# Design review: a helical minibinder against ribonuclease VapC

Target, ribonuclease VapC from Verrucomicrobiota: MAVNVALDTNAYSEFMRGESTRVQIVRSARRIFLPLIVLGELQAGFVAGNRESDNSANLQRFLNSARVSVLLPDEQTTHHYAQIHLQLRRQGLAIPTNDLWIAALTIQHGLILCTSDAHFKHIPQVPRC

Starting binder, 78 residues: SKLKELKKIFKEMLKNAGNKEKFEKLNEEAVEILMSTPDEEELEKLLELFQKAMKIITEAYTRAAINKEYGSEEEESQ

Structure prediction before any mutation:
Amino acid sequence: MAVNVALDTNAYSEFMRGESTRVQIVRSARRIFLPLIVLGELQAGFVAGNRESDNSANLQRFLNSARVSVLLPDEQTTHHYAQIHLQLRRQGLAIPTNDLWIAALTIQHGLILCTSDAHFKHIPQVPRC
Amino acid sequence: SKLKELKKIFKEMLKNAGNKEKFEKLNEEAVEILMSTPDEEELEKLLELFQKAMKIITEAYTRAAINKEYGSEEEESQ
Repeated sequence: MAVNVALDTNAYSEFMRGESTRVQIVRSARRIFLPLIVLGELQAGFVAGNRESDNSANLQRFLNSARVSVLLPDEQTTHHYAQIHLQLRRQGLAIPTNDLWIAALTIQHGLILCTSDAHFKHIPQVPRC
Repeated sequence: SKLKELKKIFKEMLKNAGNKEKFEKLNEEAVEILMSTPDEEELEKLLELFQKAMKIITEAYTRAAINKEYGSEEEESQ
């Protein structure tokens, strides 16, 4: 058993495609968290593609795992969001709004974010794997 | 011990709150300690420390980064 991780959209997709590093992290993780915003991005991609039924079934199977939980934003999340937003604005930076929510949730819950998205280099306080 | 090493990293992270590059490298080192710990009992102690300390440390970084004046880099300490 290892650490508690959050997955972004690409990390989930990489895991489902069998990418060795992602598989190793996901299989060894103690708890796995999917932000609600990531589910929205995944569903949008499924609807736009030609494998929606298969992809939705795979996601449902993943969510049914005992180690997997969905993270919903709450009022505490908004405070983390606002602080990171101000930090980025003062640096003259903008990142996609969904990445900002992912960062806020990760910090709020003390998680390690599994990601290869370079946008998170602008938020070094988010632990990443 | 990994516990002592992790505590040392956290002290350095607080010292370097607001320094993007140094903080990022220290955070990576802390995560590597966790990911390289196979013993479950040892890992639980490290995770408990990580979660408690990182709450304080990430707040310190965020506050320092917000208060930093990027538009006055060429000026001294005003």

The binder's second and third helices lay across the target's N-terminus (Met1 to Val3), strand residue Ile112 and C-terminal loop (His122 to Arg128). The third helix continued along a target helix bearing Gln83, Leu86, Gln87, Arg90 and Gln91. All structures and binding outcomes here were computed from modeled complexes, not measured. Each design applied edits to the binder and was compared with the best design so far.

## Design 1

With glutamate 24 to valine, glutamate 40 to arginine and leucine 43 to methionine, predicted affinity fell. Val24 packed against target Pro124 but could not keep the salt bridge to target Arg128, and Arg40 lost the hydrogen bond to the target's Met1 backbone. Met43 reached target Met1 as well as Ala2, apparently too little compensation.

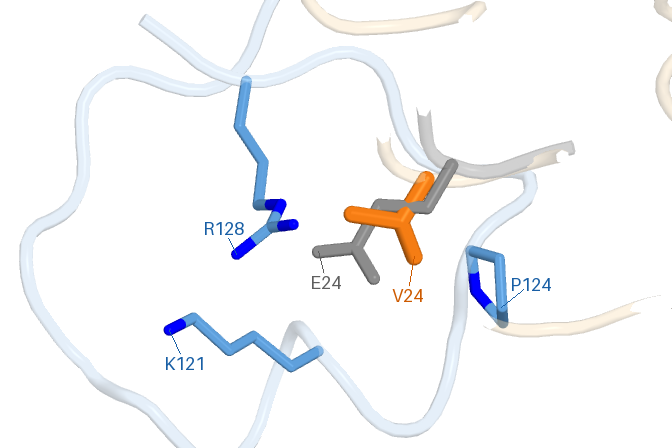
Glutamate 24 to valine near target Lys121, Pro124 and Arg128, with the old side chain gray, the new one orange and the target blue. Only one of the repeated predictions is pictured each time, with dashes for its possible hydrogen bonds; a bond that most other predictions lack is treated as absent in the text.

## Design 2

Glutamate 24 to aspartate, glutamate 44 to alanine, leucine 47 to isoleucine and phenylalanine 50 to methionine brought a large predicted loss. No reliable pose emerged. Phe50 had rested on target Ile112 and Pro127, which flexible methionine may cover less well than a flat ring.

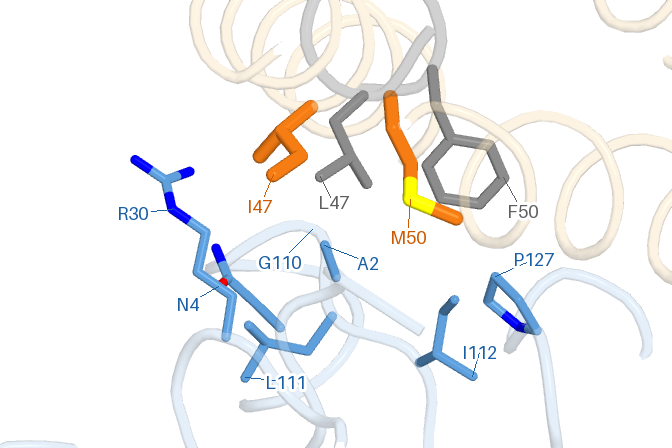
Phenylalanine 50 to methionine and leucine 47 to isoleucine near target Ala2, Ile112 and Pro127.

## Design 3

Lysine 20 to leucine, phenylalanine 23 to serine, valine 31 to tyrosine and phenylalanine 50 to glutamate were strongly disfavored by the calculation. The binder's placement became uncertain. Plausibly, serine stripped packing from target Pro124 and Gln125, while glutamate brought charge to nonpolar Ile112 and Pro127.

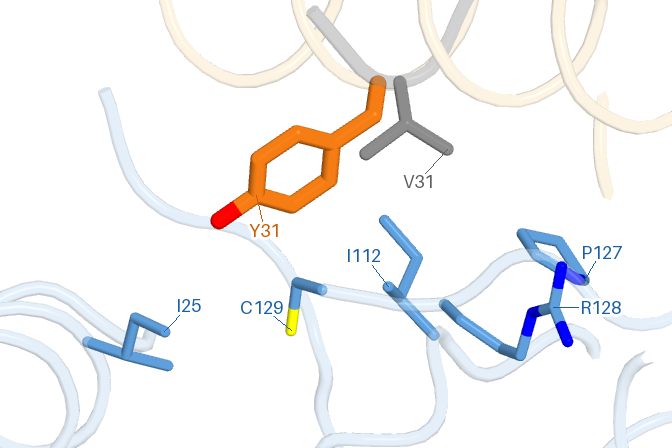
Valine 31 to tyrosine near target Ile112, Pro127 and Arg128.

## Design 4

Asparagine 27 to leucine, glutamine 51 to lysine and lysine 55 to proline raised predicted affinity, and were carried forward. Asn27 had hydrogen-bonded to the target's Pro124 backbone and touched Pro127; Leu27 packed on target Gln125 and Pro127. Neither other new residue made steady contact, so nonpolar packing at 27 is a plausible, unisolated explanation. Binder Lys20 lost its hydrogen bond to target His122.

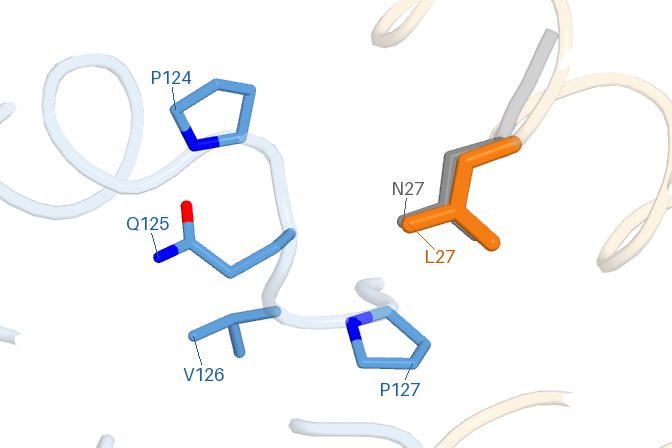
Asparagine 27 to leucine beside target Pro124 to Pro127.

## Design 5

After glutamate 24 to valine, valine 31 to alanine and leucine 34 to isoleucine, predicted affinity was much lower. Ile34 packed better on target Val3, but Val24 gave up the bridge to target Arg128, and Ala31 no longer reached target Ile112 or Pro127. Thinner coverage of the loop probably contributed.

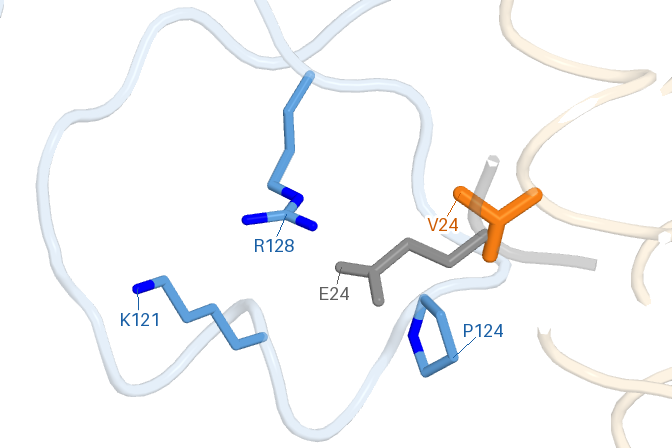
Glutamate 24 to valine near target Lys121, Pro124 and Arg128.

## Design 6

Lysine 7 to glutamate, glycine 18 to asparagine, threonine 58 to alanine and tyrosine 70 to leucine gave a predicted gain, making this the best design so far. Positions 7 and 18 stayed off the interface. Ala58 kept threonine's contacts with target Ile107 and Gln125, and Leu70 packed on target Arg90, which tyrosine had only grazed.

The smaller alanine may have let the third helix settle: binder Leu47, Phe50 and Met54 gained target Arg30, Gly110 and Pro127, respectively. The second helix lost some contacts, including the salt bridge from Glu24 to target Arg128, which therefore seemed dispensable.

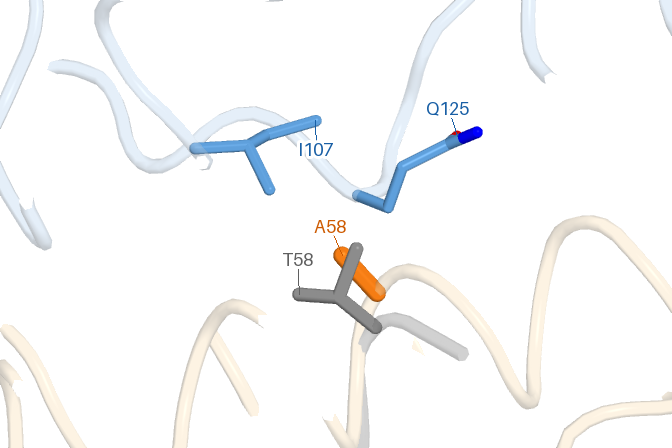
Threonine 58 to alanine beside target Ile107 and Gln125.

## Design 7

Lysine 51 to serine, proline 55 to isoleucine and glutamate 59 to histidine lowered predicted affinity. Positions 51 and 55 remained marginal, and His59 lost glutamate's hydrogen bond to target Gln83. The newly gained contacts of binder Leu47, Phe50 and Met54 also vanished, suggesting that the helix had shifted.

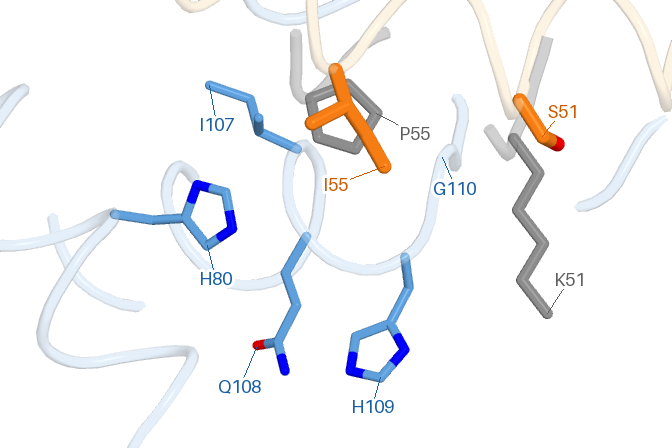
Proline 55 to isoleucine and lysine 51 to serine near target His80 and Ile107 to Gly110.

## Design 8

Predicted affinity fell sharply with phenylalanine 23 to glutamine, leucine 34 to lysine and glutamate 59 to serine. The modeled arrangement was unreliable. The edits removed a ring from target Gln125, placed charge near target Val3 and Ile112, and shortened the partner of target Gln83; any could have mattered.

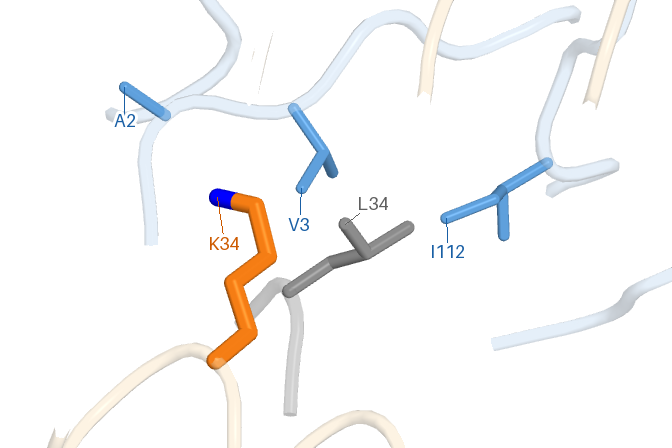
Leucine 34 to lysine, laid onto the earlier pose near target Ala2, Val3 and Ile112.

## Design 9

Leucine 47 to threonine, proline 55 to tryptophan, threonine 62 to tyrosine and glutamate 69 to glutamine produced a large predicted loss. No dependable complex resulted. Thr62 had hydrogen-bonded to target Gln87 and Gln125, a spacing that tyrosine was probably too long to match.

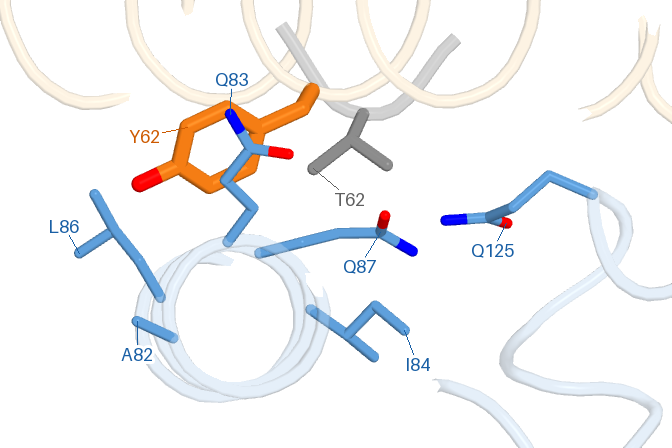
Threonine 62 to tyrosine, laid onto the earlier pose near target Gln83, Gln87 and Gln125.

## Design 10

The calculation disfavored lysine 51 to leucine, alanine 65 to methionine and leucine 70 to phenylalanine. None found a new partner: Met65 still met target Gln87, and Phe70 target Arg90. Binder Glu24 regained its salt bridge, but Met35 lost its packing on target Met1 and Glu59 lost target Gln83, perhaps because added bulk nudged the binder.

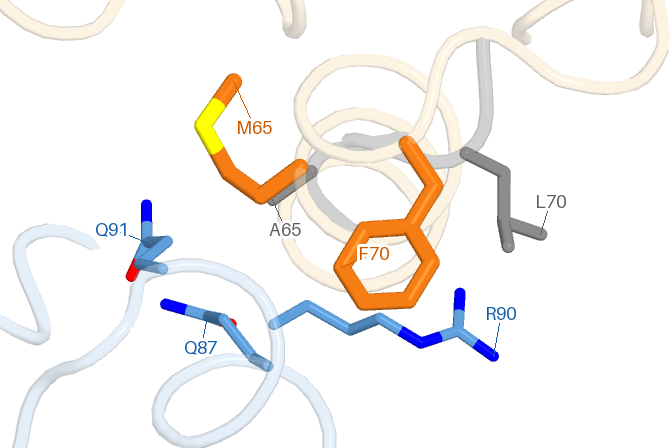
Alanine 65 to methionine and leucine 70 to phenylalanine near target Gln87, Arg90 and Gln91.

## Design 11

Methionine 35 to tyrosine, leucine 43 to arginine and proline 55 to asparagine left predicted affinity far lower. The binder could not be placed with confidence. Met35 had nestled among target Met1, Val3 and Cys129, where a rigid ring may fit poorly.

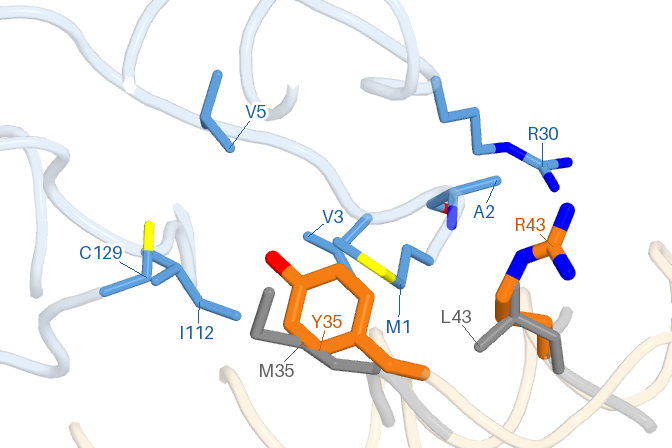
Methionine 35 to tyrosine and leucine 43 to arginine, laid onto the earlier pose near target Met1, Ala2, Val3 and Cys129.

## Design 12

Lysine 20 to tyrosine, proline 55 to aspartate and arginine 63 to serine were heavily disfavored by the calculation. The pose was doubtful. Lys20 had packed on target Pro124 and hydrogen-bonded to the target's Lys121 backbone. The other positions had made only glancing contact, so the size of the loss was hard to explain.

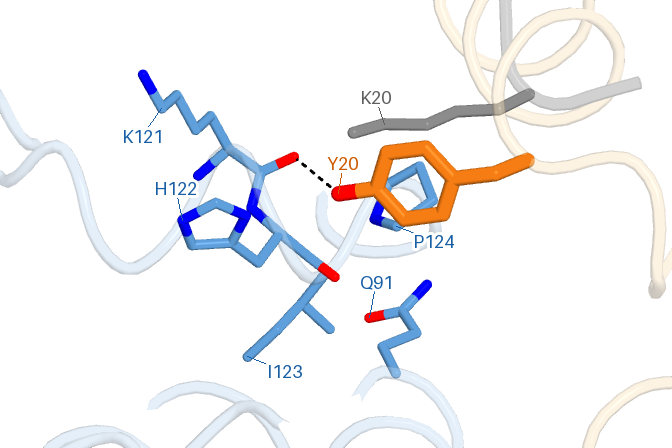
Lysine 20 to tyrosine near target Lys121 to Pro124.

## Design 13

With leucine 27 to phenylalanine, leucine 47 to serine and phenylalanine 50 to lysine, predicted affinity fell steeply. No convincing binding mode remained. Binder Leu27 and Phe50 had both covered target Pro127, and crowding one position while charging the other probably disrupted that patch.

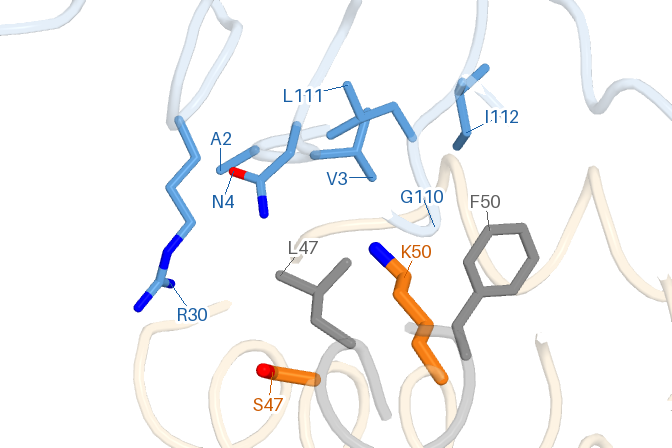
Phenylalanine 50 to lysine and leucine 47 to serine, laid onto the earlier pose near target Val3, Gly110 and Ile112.

## Design 14

Valine 31 to phenylalanine, leucine 43 to arginine and glutamate 59 to methionine led to a predicted loss. Phe31 still met target Ile112 and Arg43 target Ala2, while Met59 moved from target Gln83 to His80. Despite new contacts at binder Pro55 and Arg63, Leu27, Met35 and Phe50 each lost a partner, possibly displaced by the larger ring. Arg43 was compatible with a pose here, so it was unlikely to explain design 11 alone.

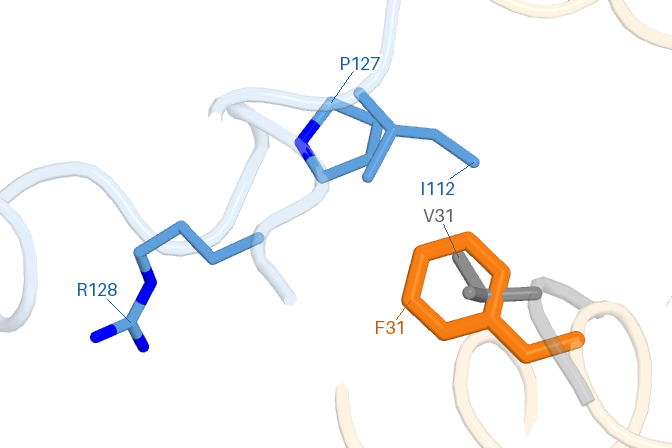
Valine 31 to phenylalanine near target Ile112, Pro127 and Arg128.

## Design 15

For phenylalanine 23 to valine, valine 31 to leucine and alanine 65 to glycine, predicted affinity was much lower. The model gave no trustworthy pose. Side chains had shrunk against target Gln125 and Gln87 and grown against Ile112, and glycine may also have loosened the third helix.

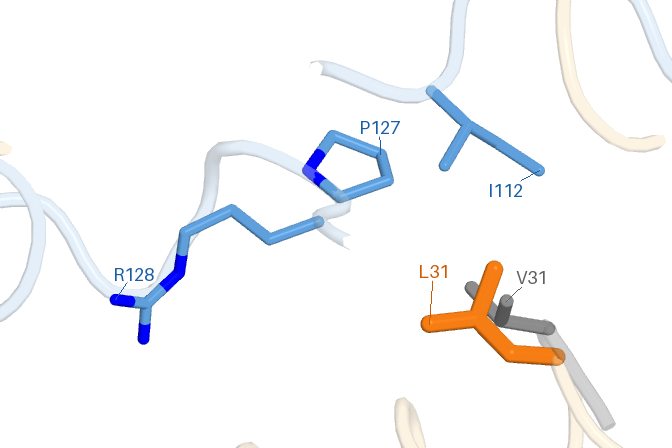
Valine 31 to leucine, laid onto the earlier pose near target Ile112, Pro127 and Arg128.

## Design 16

Methionine 35 to glycine, phenylalanine 50 to leucine and lysine 51 to arginine caused a large predicted loss. The interface could not be modeled reliably. Glycine removed the side chain covering both target termini, and leucine offered less surface to target Gly110, Ile112 and Pro127, likely weakening two neighboring patches.

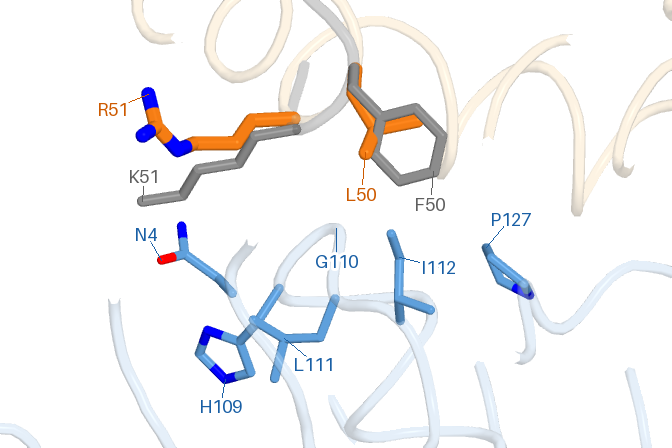
Phenylalanine 50 to leucine and lysine 51 to arginine, laid onto the earlier pose near target His109, Gly110, Ile112 and Pro127.

## Design 17

Glutamate 12 to lysine, leucine 43 to glycine and leucine 47 to glutamine were favored by the calculation, and were kept. Lys12 made no steady contact, Gly43 only brushed target Ala2, and Gln47 exchanged target Val3 and Arg30 for polar Asn4. Binder Leu34 and Thr37 gained backbone hydrogen bonds with target Ala2, and Leu34 packed on target Val3. Removing bulk may have made room for the target's N-terminus. The gain came even though binder Glu59 lost target Gln83.

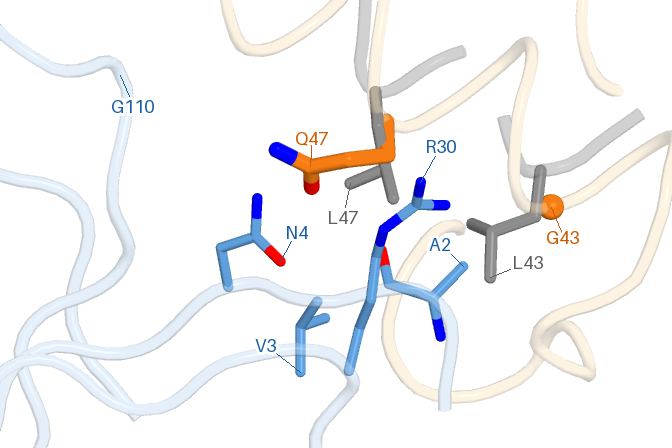
Leucine 47 to glutamine and leucine 43 to glycine near target Ala2, Val3, Asn4 and Arg30.

## What the target wants

Design 17 was the overall best, combining the edits of designs 4, 6 and 17, with predicted affinity far higher than at the start and a confidently modeled interface.

Final binder: SKLKELEKIFKKMLKNANNKEKFEKLLEEAVEILMSTPDEEEGEKLQELFKKAMPIIAEAYTRAAINKELGSEEEESQ

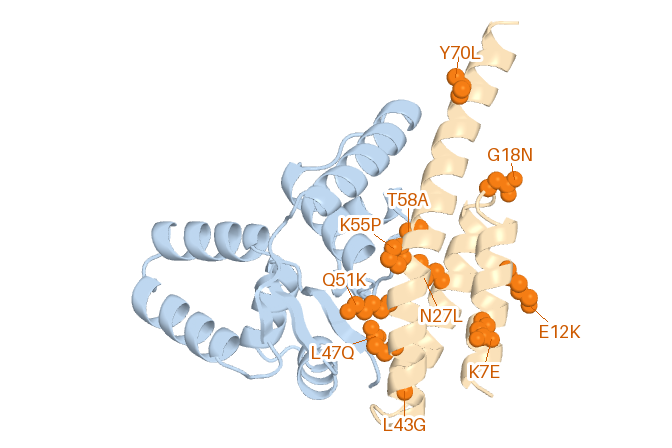
The final complex, with the target pale blue, the binder pale orange and side chains that differ from the start as orange spheres.

The predictions favored nonpolar coverage of target Ile112 and Pro124 to Pro127: aromatic rings at binder 23, 50 and 61, leucine at 27, compact valine at 31 and methionine at 54. At the target's termini, they favored Met35 and backbone pairing from Leu34 and Thr37, alongside tiny Gly43, polar Gln47 and a salt bridge from Asp39 to target Arg30. Farther along the third helix, they favored small Ala58 and Ala65, Thr62 hydrogen-bonding to target Gln87 and Gln125, and Ile66 and Glu69 against the target helix.

Every design that replaced binder Phe23, Val31, Met35, Phe50 or Pro55 was disfavored, although contacts did not explain the proline well. Charge on the nonpolar patch and extra bulk at 62 or 65 also accompanied predicted losses, whereas the polar contacts of Glu24 and Glu59 appeared expendable. Because edits always came in groups, these preferences remain inferences.